The site addressed here on ribose-5-phosphate isomerase from Aerococcaceae poses a mixed chemical problem. Nonpolar side chains on its strands lie among acidic, basic and amide groups, so a nanobody must cover greasy surface while satisfying the polar groups it takes out of water. Nothing here comes from a binding measurement: structures and outcomes alike are computed.

Target sequence: MKLIDVTNSHSDLVTRQLENTDSHSVRVYSVGPCTVIYTIANTHQNIIIINKTRPVRQREIDFVLGKLLPDTNVDELETIKGDNFIQFELKN

Starting nanobody sequence: QLQLVESGGGLVQAGGSMRLSCAASGTGIIFYMGWHRQAPGKQRELVARISLGSTYYDDSVKGRFTISRDNTKNTVYLQMNSLKVEDTAVYYCAAFVIVDEGGEDFLQDYWGQGTQVTVSS

A model of the two together, with the target as the first chain:
């Protein structure tokens, strides 16, 4: 698996998030069939992993968290899971 | 598409308390939920915002208002204590949501219809 930076293909999403929230960095990645939205704000970091056709797999979660939050235990994260996404938040 | 249903609001005496509720239903991935307010003749202003657990408050309400979120009900609350006449406004629930339209992801803002809060002296 490879994190492919596709932020420039999501300029509307990135721009609106930077303008309308306390986010100061937004990056978008492709990981196989998944889209990953990584947000850094003043008080937290947020990661959303989206697969529009199936549930996100554990190996995809482990890969993304290992790359973006390598020093963080999963039990430090607030988590919301939906049918086709999983969202993590780390408080600063 | 996401729908926001507000409840609460009404008339309260200065020094009193009130709780607003906002339930989200529908599809999309909620980044933030929060409350804005608009007094007559003024611009709508952010009051409080919550992500999954991180909160922000406008300085004018810090220590008096508390935002919280119930993830099992997908509901956000605004507890307003020590209300002042200056808090009189229409309060709007807002959500910033990742939505899928035509196979593309967008950040879309959704707003409730507003609920009047009137603080009498």
């Amino acid at each position: 698996m490879k994190l492919i930076d596709v932020t420039n293909s999501h300029s509307d999403l990135v721009t609106r998030q930077l303008e309308n929230t306390d986010s100061h960095s937004v990056r978008v990645y492709s990981v196989g069939p998944c889209t990953v939205i990584y947000t850094i704000a003043n008080t937290h970091q947020n990661i959303i992993i989206i697969n529009k056709t199936r549930p996100v797999r554990q190996r995809e979660i482990d890969f993304v968290l290992g790359k973006l939050l390598p020093d963080t235990n999963v039990d430090e994260l607030e988590t919301i899971k939906g049918d086709n996404f999983i969202q993590f938040e780390l408080k600063n | 598409q996401l729908q926001l249903v507000e409840s609460g609001g009404g008339l309260v005496q200065a020094g009193g308390s009130m709780r607003l509720s906002c339930a989200a239903s529908g599809t999309g991935i909620i980044f933030y939920m929060g409350w804005h307010r608009q007094a007559p003749g003024k611009q709508r202003e952010l009051v409080a915002r919550i992500s999954l657990g991180s909160t922000y408050y406008d300085d004018s309400v810090k220590g008096r208002f508390t935002i919280s979120r119930d993830n099992t009900k997908n509901t956000v609350y605004l507890q307003m204590n020590s209300l002042k006449v200056e808090d009189t406004a229409v309060y709007y629930c807002a959500a910033f949501v990742i939505v899928d339209e035509g196979g593309e992801d967008f950040l879309q803002d959704y707003w409730g219809q507003g609920t009047q809060v009137t603080v009498s002296s």

Numbering runs sequentially along each chain and follows no antibody scheme. All mutations are in the binder, and each variant is compared with the template, the best design up to that point.

Trial 1 combines I29Y in CDR1 with S51H in CDR2, and the variant is expected to be a much weaker binder. In the template, binder I29 rests against target I48, I50 and F85, while binder S51 hydrogen-bonds to target E89. Both replacements are bulkier and may not fit, but the variant cannot be placed reliably on the target, so neither can be singled out.

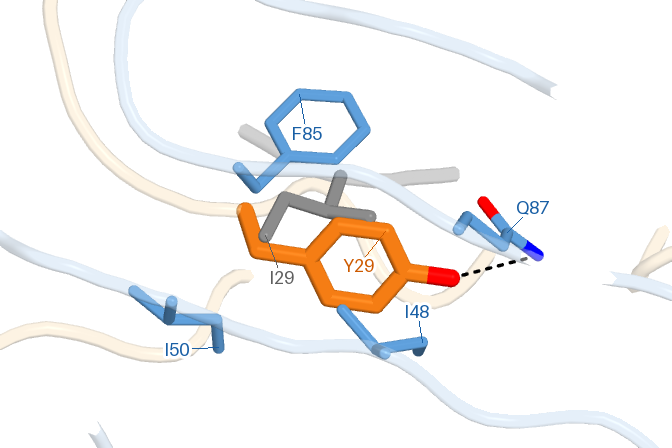
I29Y is shown beside target I48, I50, F85 and Q87, with the old side chain gray, the new one orange and target residues blue. In every panel, a dashed line is a polar contact in that particular model; a bond that most other predictions lack is treated as absent in the text.

Trial 2, I98V in CDR3, leaves predicted binding about the same. The isoleucine only grazes target L13, I37 and I48, whereas valine settles against target I37 and I50. Elsewhere, framework contacts form with target N20 and T21, but others lapse, including that of binder I29 with target I48. These changes may cancel, and the template is kept.

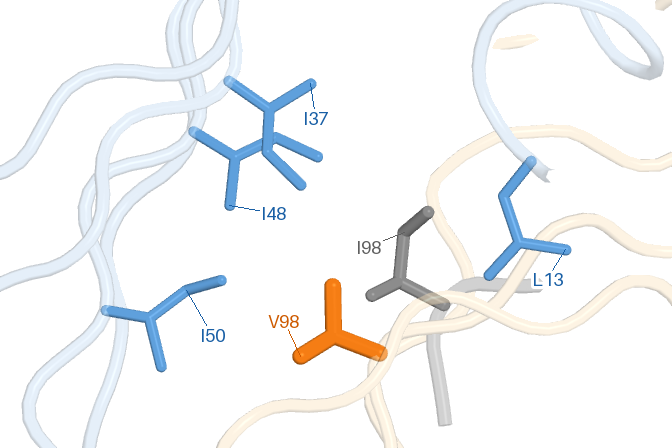
I98V is shown with target L13, I37, I48 and I50.

In trial 3, Y32P in CDR1 is expected to give a weaker binder. The tyrosine lies against target T21 and H44 and hydrogen-bonds to target D22 and H44. Proline holds no lasting contact, and the pose shifts, separating binder I29 from target I48 and I50. Both the missing ring and proline's constraint on the backbone could contribute.

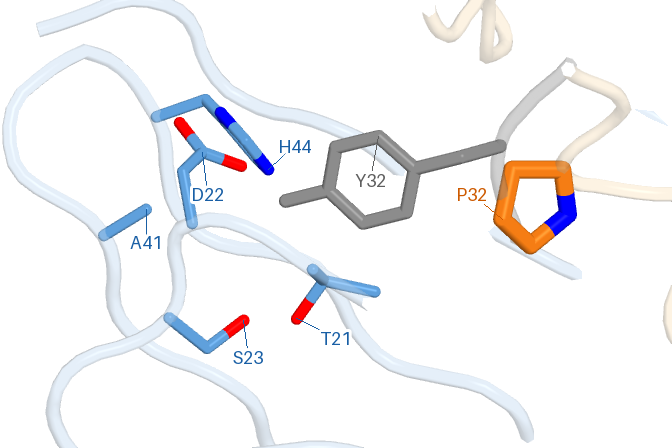
Y32P is shown with target T21, D22, S23, A41 and H44.

Trial 4 introduces G53S in CDR2, and a much stronger binder is expected. Serine keeps glycine's backbone hydrogen bond to target E89 and adds another through its hydroxyl. The gain comes despite binder S54 losing its backbone bond to E89 and binder D109 its salt bridge with target R16. The hydroxyl suits a carboxylate, although simply replacing a flexible glycine may also steady the loop. G53S enters the template.

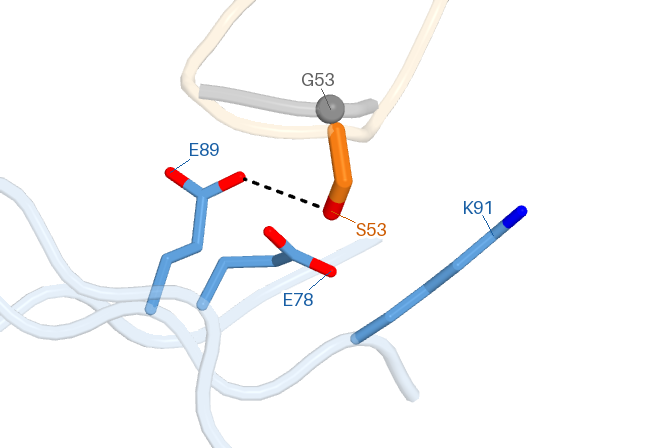
G53S is shown with target E78, E89 and K91.

Trial 5 pairs Y32N in CDR1 with S54Y in CDR2, a combination expected to be a weaker binder. Asparagine scarcely reaches target T21 and gives up the contacts with target D22 and H44. The new tyrosine at binder position 54 still touches H44 but lacks serine's hydrogen bond to the backbone of target T43. Either loss could account for the decline.

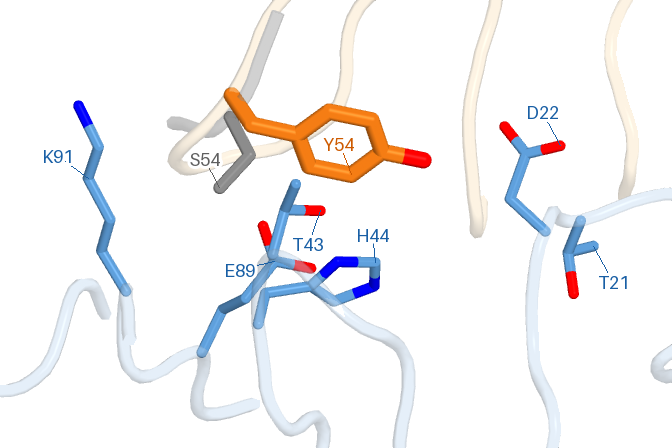
S54Y is shown with target T21, D22, T43, H44, E89 and K91.

With F31Y in CDR1, trial 6 is expected to bind about as well as the template. Phenylalanine contacts target Q17, T39, N46 and I48. Tyrosine keeps T39 and N46 but exchanges the others for contact with target T21 and a hydrogen bond to target H44. The trade appears even, and the template is unchanged.

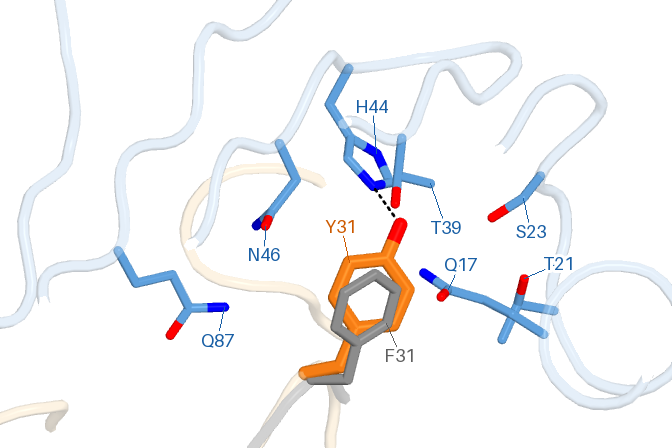
F31Y is shown with target Q17, T21, T39, H44 and N46.

A weaker binder is expected from trial 7, Y32K in CDR1. Lysine preserves contact with target T21 and replaces the hydrogen bond to target D22 with a salt bridge, but no longer lies against target H44. Proline and asparagine also lose that contact, suggesting that a ring against the histidine is worth more here than a complementary charge.

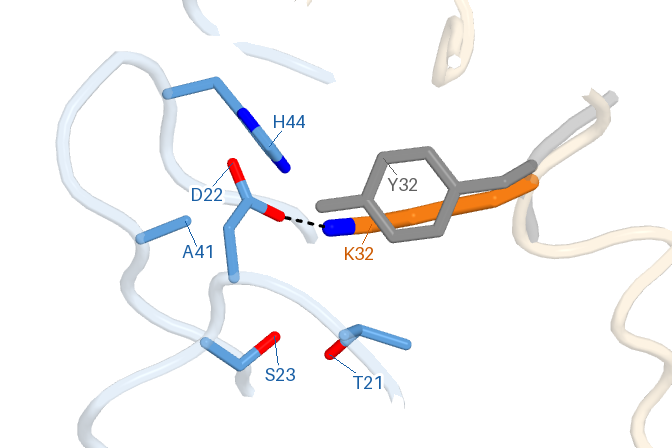
Y32K is shown with target T21, D22, S23, A41 and H44.

Trial 8 places D105Y in CDR3, and this variant is expected to be a stronger binder. Aspartate offers only a salt bridge with target K52, whereas tyrosine spreads across target H10, T35, I50 and K52. Covering this partly nonpolar surface plausibly outweighs the ion pair, especially as binder D100 still pairs with the lysine. D105Y joins G53S in the template.

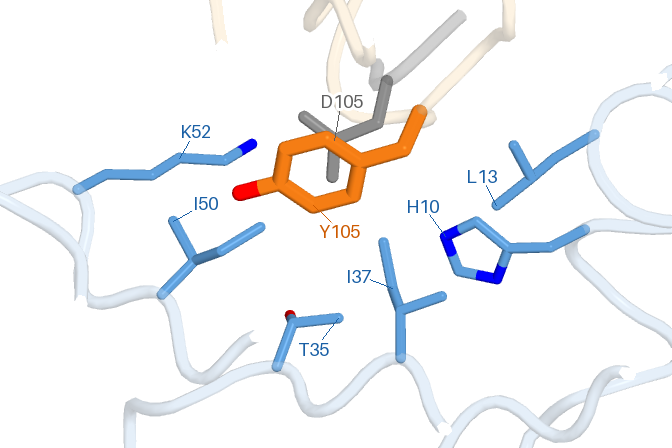
D105Y is shown with target H10, L13, T35, I37, I50 and K52.

In trial 9, I29F in CDR1 and D100V in CDR3 are together expected to make a much weaker binder. Phenylalanine keeps isoleucine's contact with target F85 but meets target Q87 in place of I48 and I50. Valine touches target K52 without the aspartate's salt bridge. Binder Y32 also loses its hold on target D22 and H44. The damage is spread over several places and cannot be assigned to one mutation.

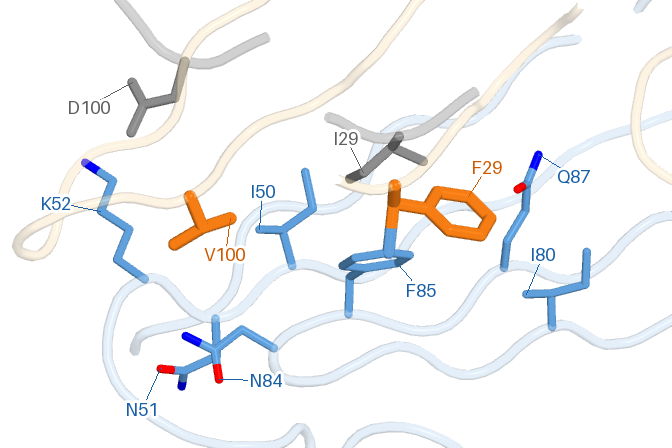
I29F and D100V are shown with target I50, K52, I80, F85 and Q87.

No appreciable change in binding is predicted for trial 10, F106Y in CDR3. Phenylalanine leans on target D12, while tyrosine merely brushes target L13. A nonpolar ring against a carboxylate may contribute little, which would make that contact cheap to lose. The mutation is not carried forward.

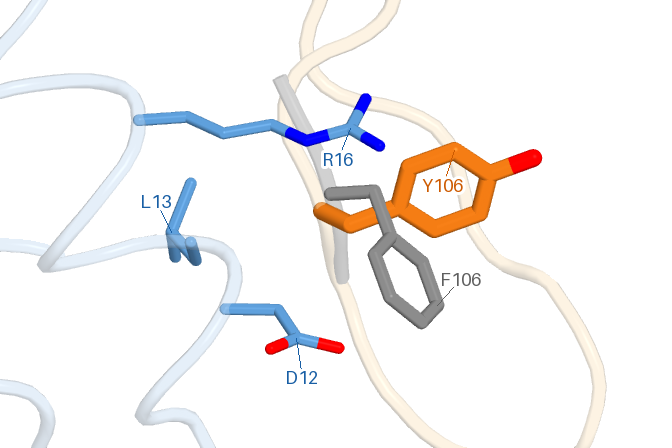
F106Y is shown with target D12, L13 and R16.

Trial 11, S53T in CDR2, is expected to be a comparable binder to the template. Threonine retains the backbone hydrogen bond to target E89, bonds to it through the hydroxyl as well, and touches target E78 and K91. The added methyl group seems to fit, but the extra contacts bring no evident gain, and serine stays.

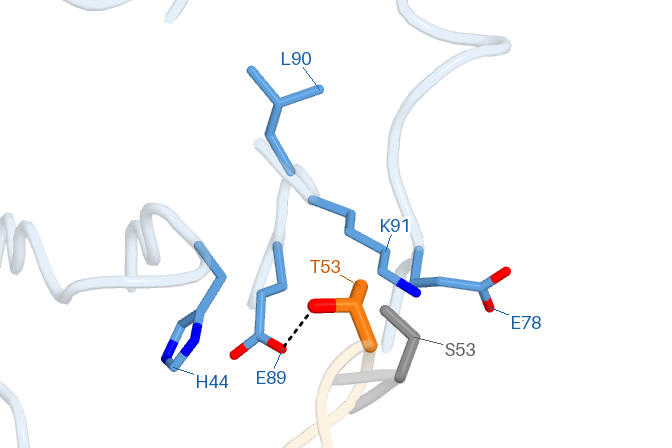
S53T is shown with target H44, E78, E89, L90 and K91.

Trial 12 joins S51Y in CDR2 to I98L in CDR3, and the result is expected to be a weaker binder. Tyrosine abandons serine's hydrogen bond to target E89 and engages target D22 and H44, while binder Y32 loses its hydrogen bonds to both. Leucine fits more closely than isoleucine against target L13, I37 and I48. Competition between the tyrosines is a plausible cause, though neither mutation is tested alone.

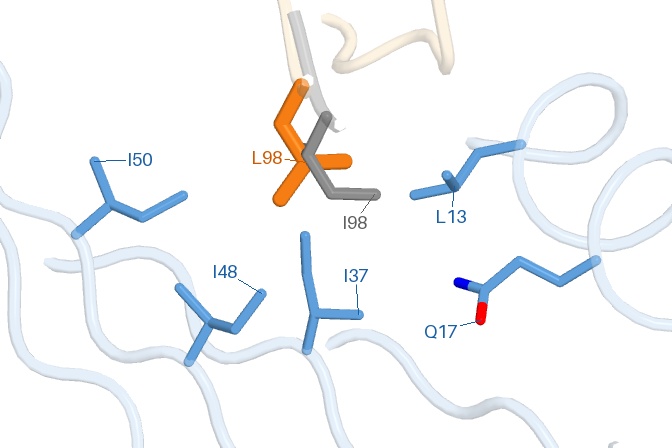
I98L is shown with target L13, Q17, I37, I48 and I50.

The CDR2 mutations S51Y and L52K of trial 13 are expected to yield a much weaker binder. Leucine lies across target E78, I80, Q87 and E89, with a backbone hydrogen bond to E89. Lysine touches target H44 and E89 and bonds to Q87, but loses E78, I80 and the backbone bond. Binder position 51 also releases E89, its tyrosine turning toward target Q17, T21 and H44. Together they appear to dislodge CDR2, and the added positive charge finds no salt bridge despite the nearby glutamates.

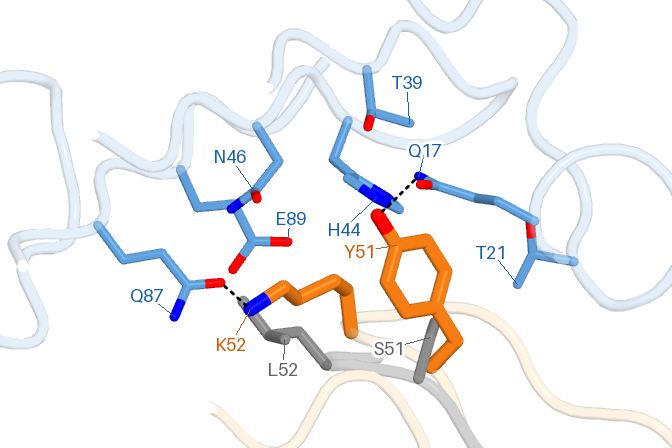
L52K and S51Y are shown with target Q17, T21, H44, Q87 and E89, the old binder laid onto the new pose.

Trial 14 combines F31N in CDR1 with S53A in CDR2, and predicted binding is essentially unchanged. Asparagine replaces the ring's broad contacts with a hydrogen bond to target Q17. Alanine keeps the backbone bond to target E89 and touches target E78. Neither the ring nor the hydroxyl seems indispensable, although new contacts from binder R49 to target N20 and T21 may compensate. The template is retained.

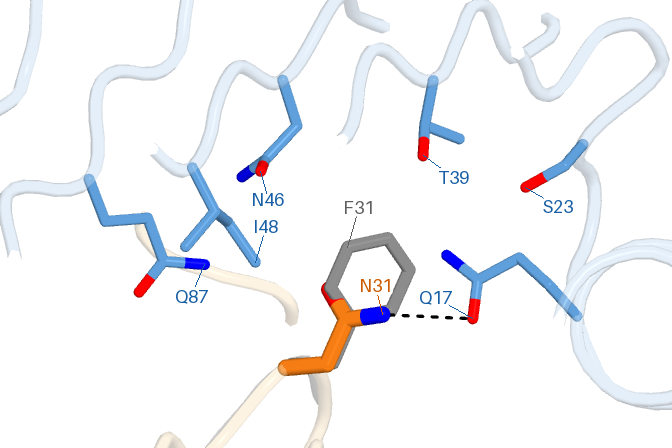
F31N is shown with target Q17, S23, T39, N46, I48 and Q87.

In trial 15, the CDR3 mutation Y105H is expected to produce a weaker binder. Histidine maintains contact with target T35 and I50 but not with target H10 or K52. Its smaller, more polar ring probably covers too little of the surface that tyrosine spans.

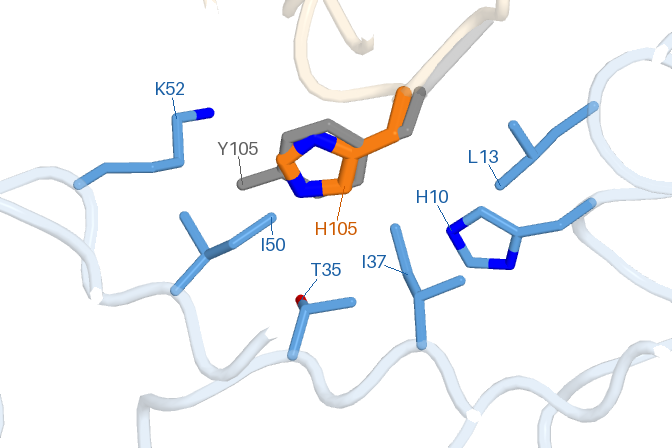
Y105H is shown with target H10, L13, T35, I37, I50 and K52.

Trial 16 brings together F31Y in CDR1 and F106V in CDR3, and the variant is expected to be a stronger binder. Tyrosine again trades target Q17 and I48 for T21 and a hydrogen bond to H44, while binder Y32 loses its own bond to that histidine. Valine leaves target D12 and only skims target L13. Binder F96 and I98 gain contact with target N20 and I37, respectively. F31Y alone is neutral on an earlier template and F106V is never isolated, so the gain may reflect a resettled CDR3 or the combination. Both mutations are kept.

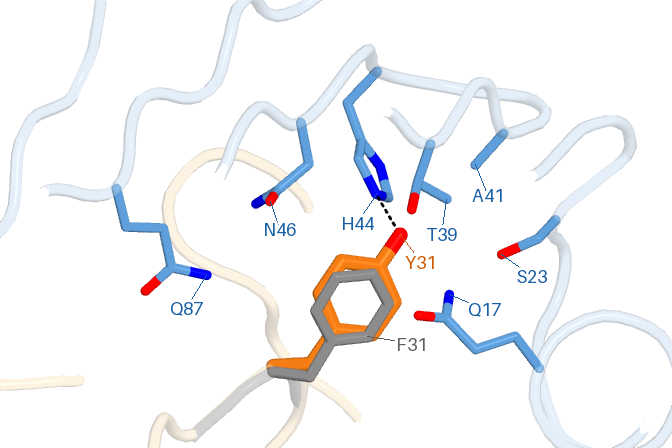
F31Y is shown with target Q17, S23, T39, H44, N46 and Q87.

The best design overall carries F31Y, G53S, D105Y and F106V. It is expected to be a much stronger binder than the start, and its interface is modelled with confidence.

Final nanobody sequence: QLQLVESGGGLVQAGGSMRLSCAASGTGIIYYMGWHRQAPGKQRELVARISLSSTYYDDSVKGRFTISRDNTKNTVYLQMNSLKVEDTAVYYCAAFVIVDEGGEYVLQDYWGQGTQVTVSS

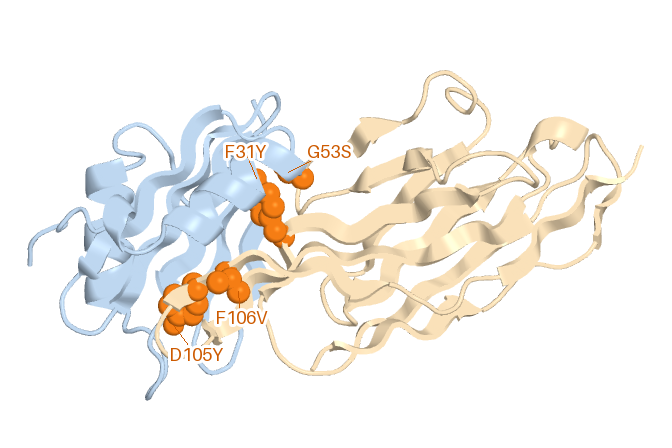
The final complex is shown with the target pale blue, the binder pale orange and side chains that differ from the start as orange spheres.

The predictions favor a binder whose CDR2 gathers around target E89, with a small hydrogen-bond donor at position 51, leucine at 52 reaching target I80, and a small residue other than glycine at 53. In CDR1, they favor isoleucine at 29 against target I48, I50 and F85, and tyrosine at 32 against target T21, D22 and H44. In CDR3, they favor tyrosine at 105 across target H10, T35, I50 and K52, with aspartate at 100 pairing with that lysine. Binder positions 31, 98 and 106 are more tolerant, with tyrosine at 31 and valine at 106 preferred as a pair.

The changes to avoid in the binder are removing the ring at 32, shrinking it at 105, and sacrificing close packing for a lysine near the target's acids. Bulky rings at 29 or 51 and loss of the charge at 100 also appear unfavorable, although the evidence at positions 29, 51, 52 and 100 comes only from paired mutations.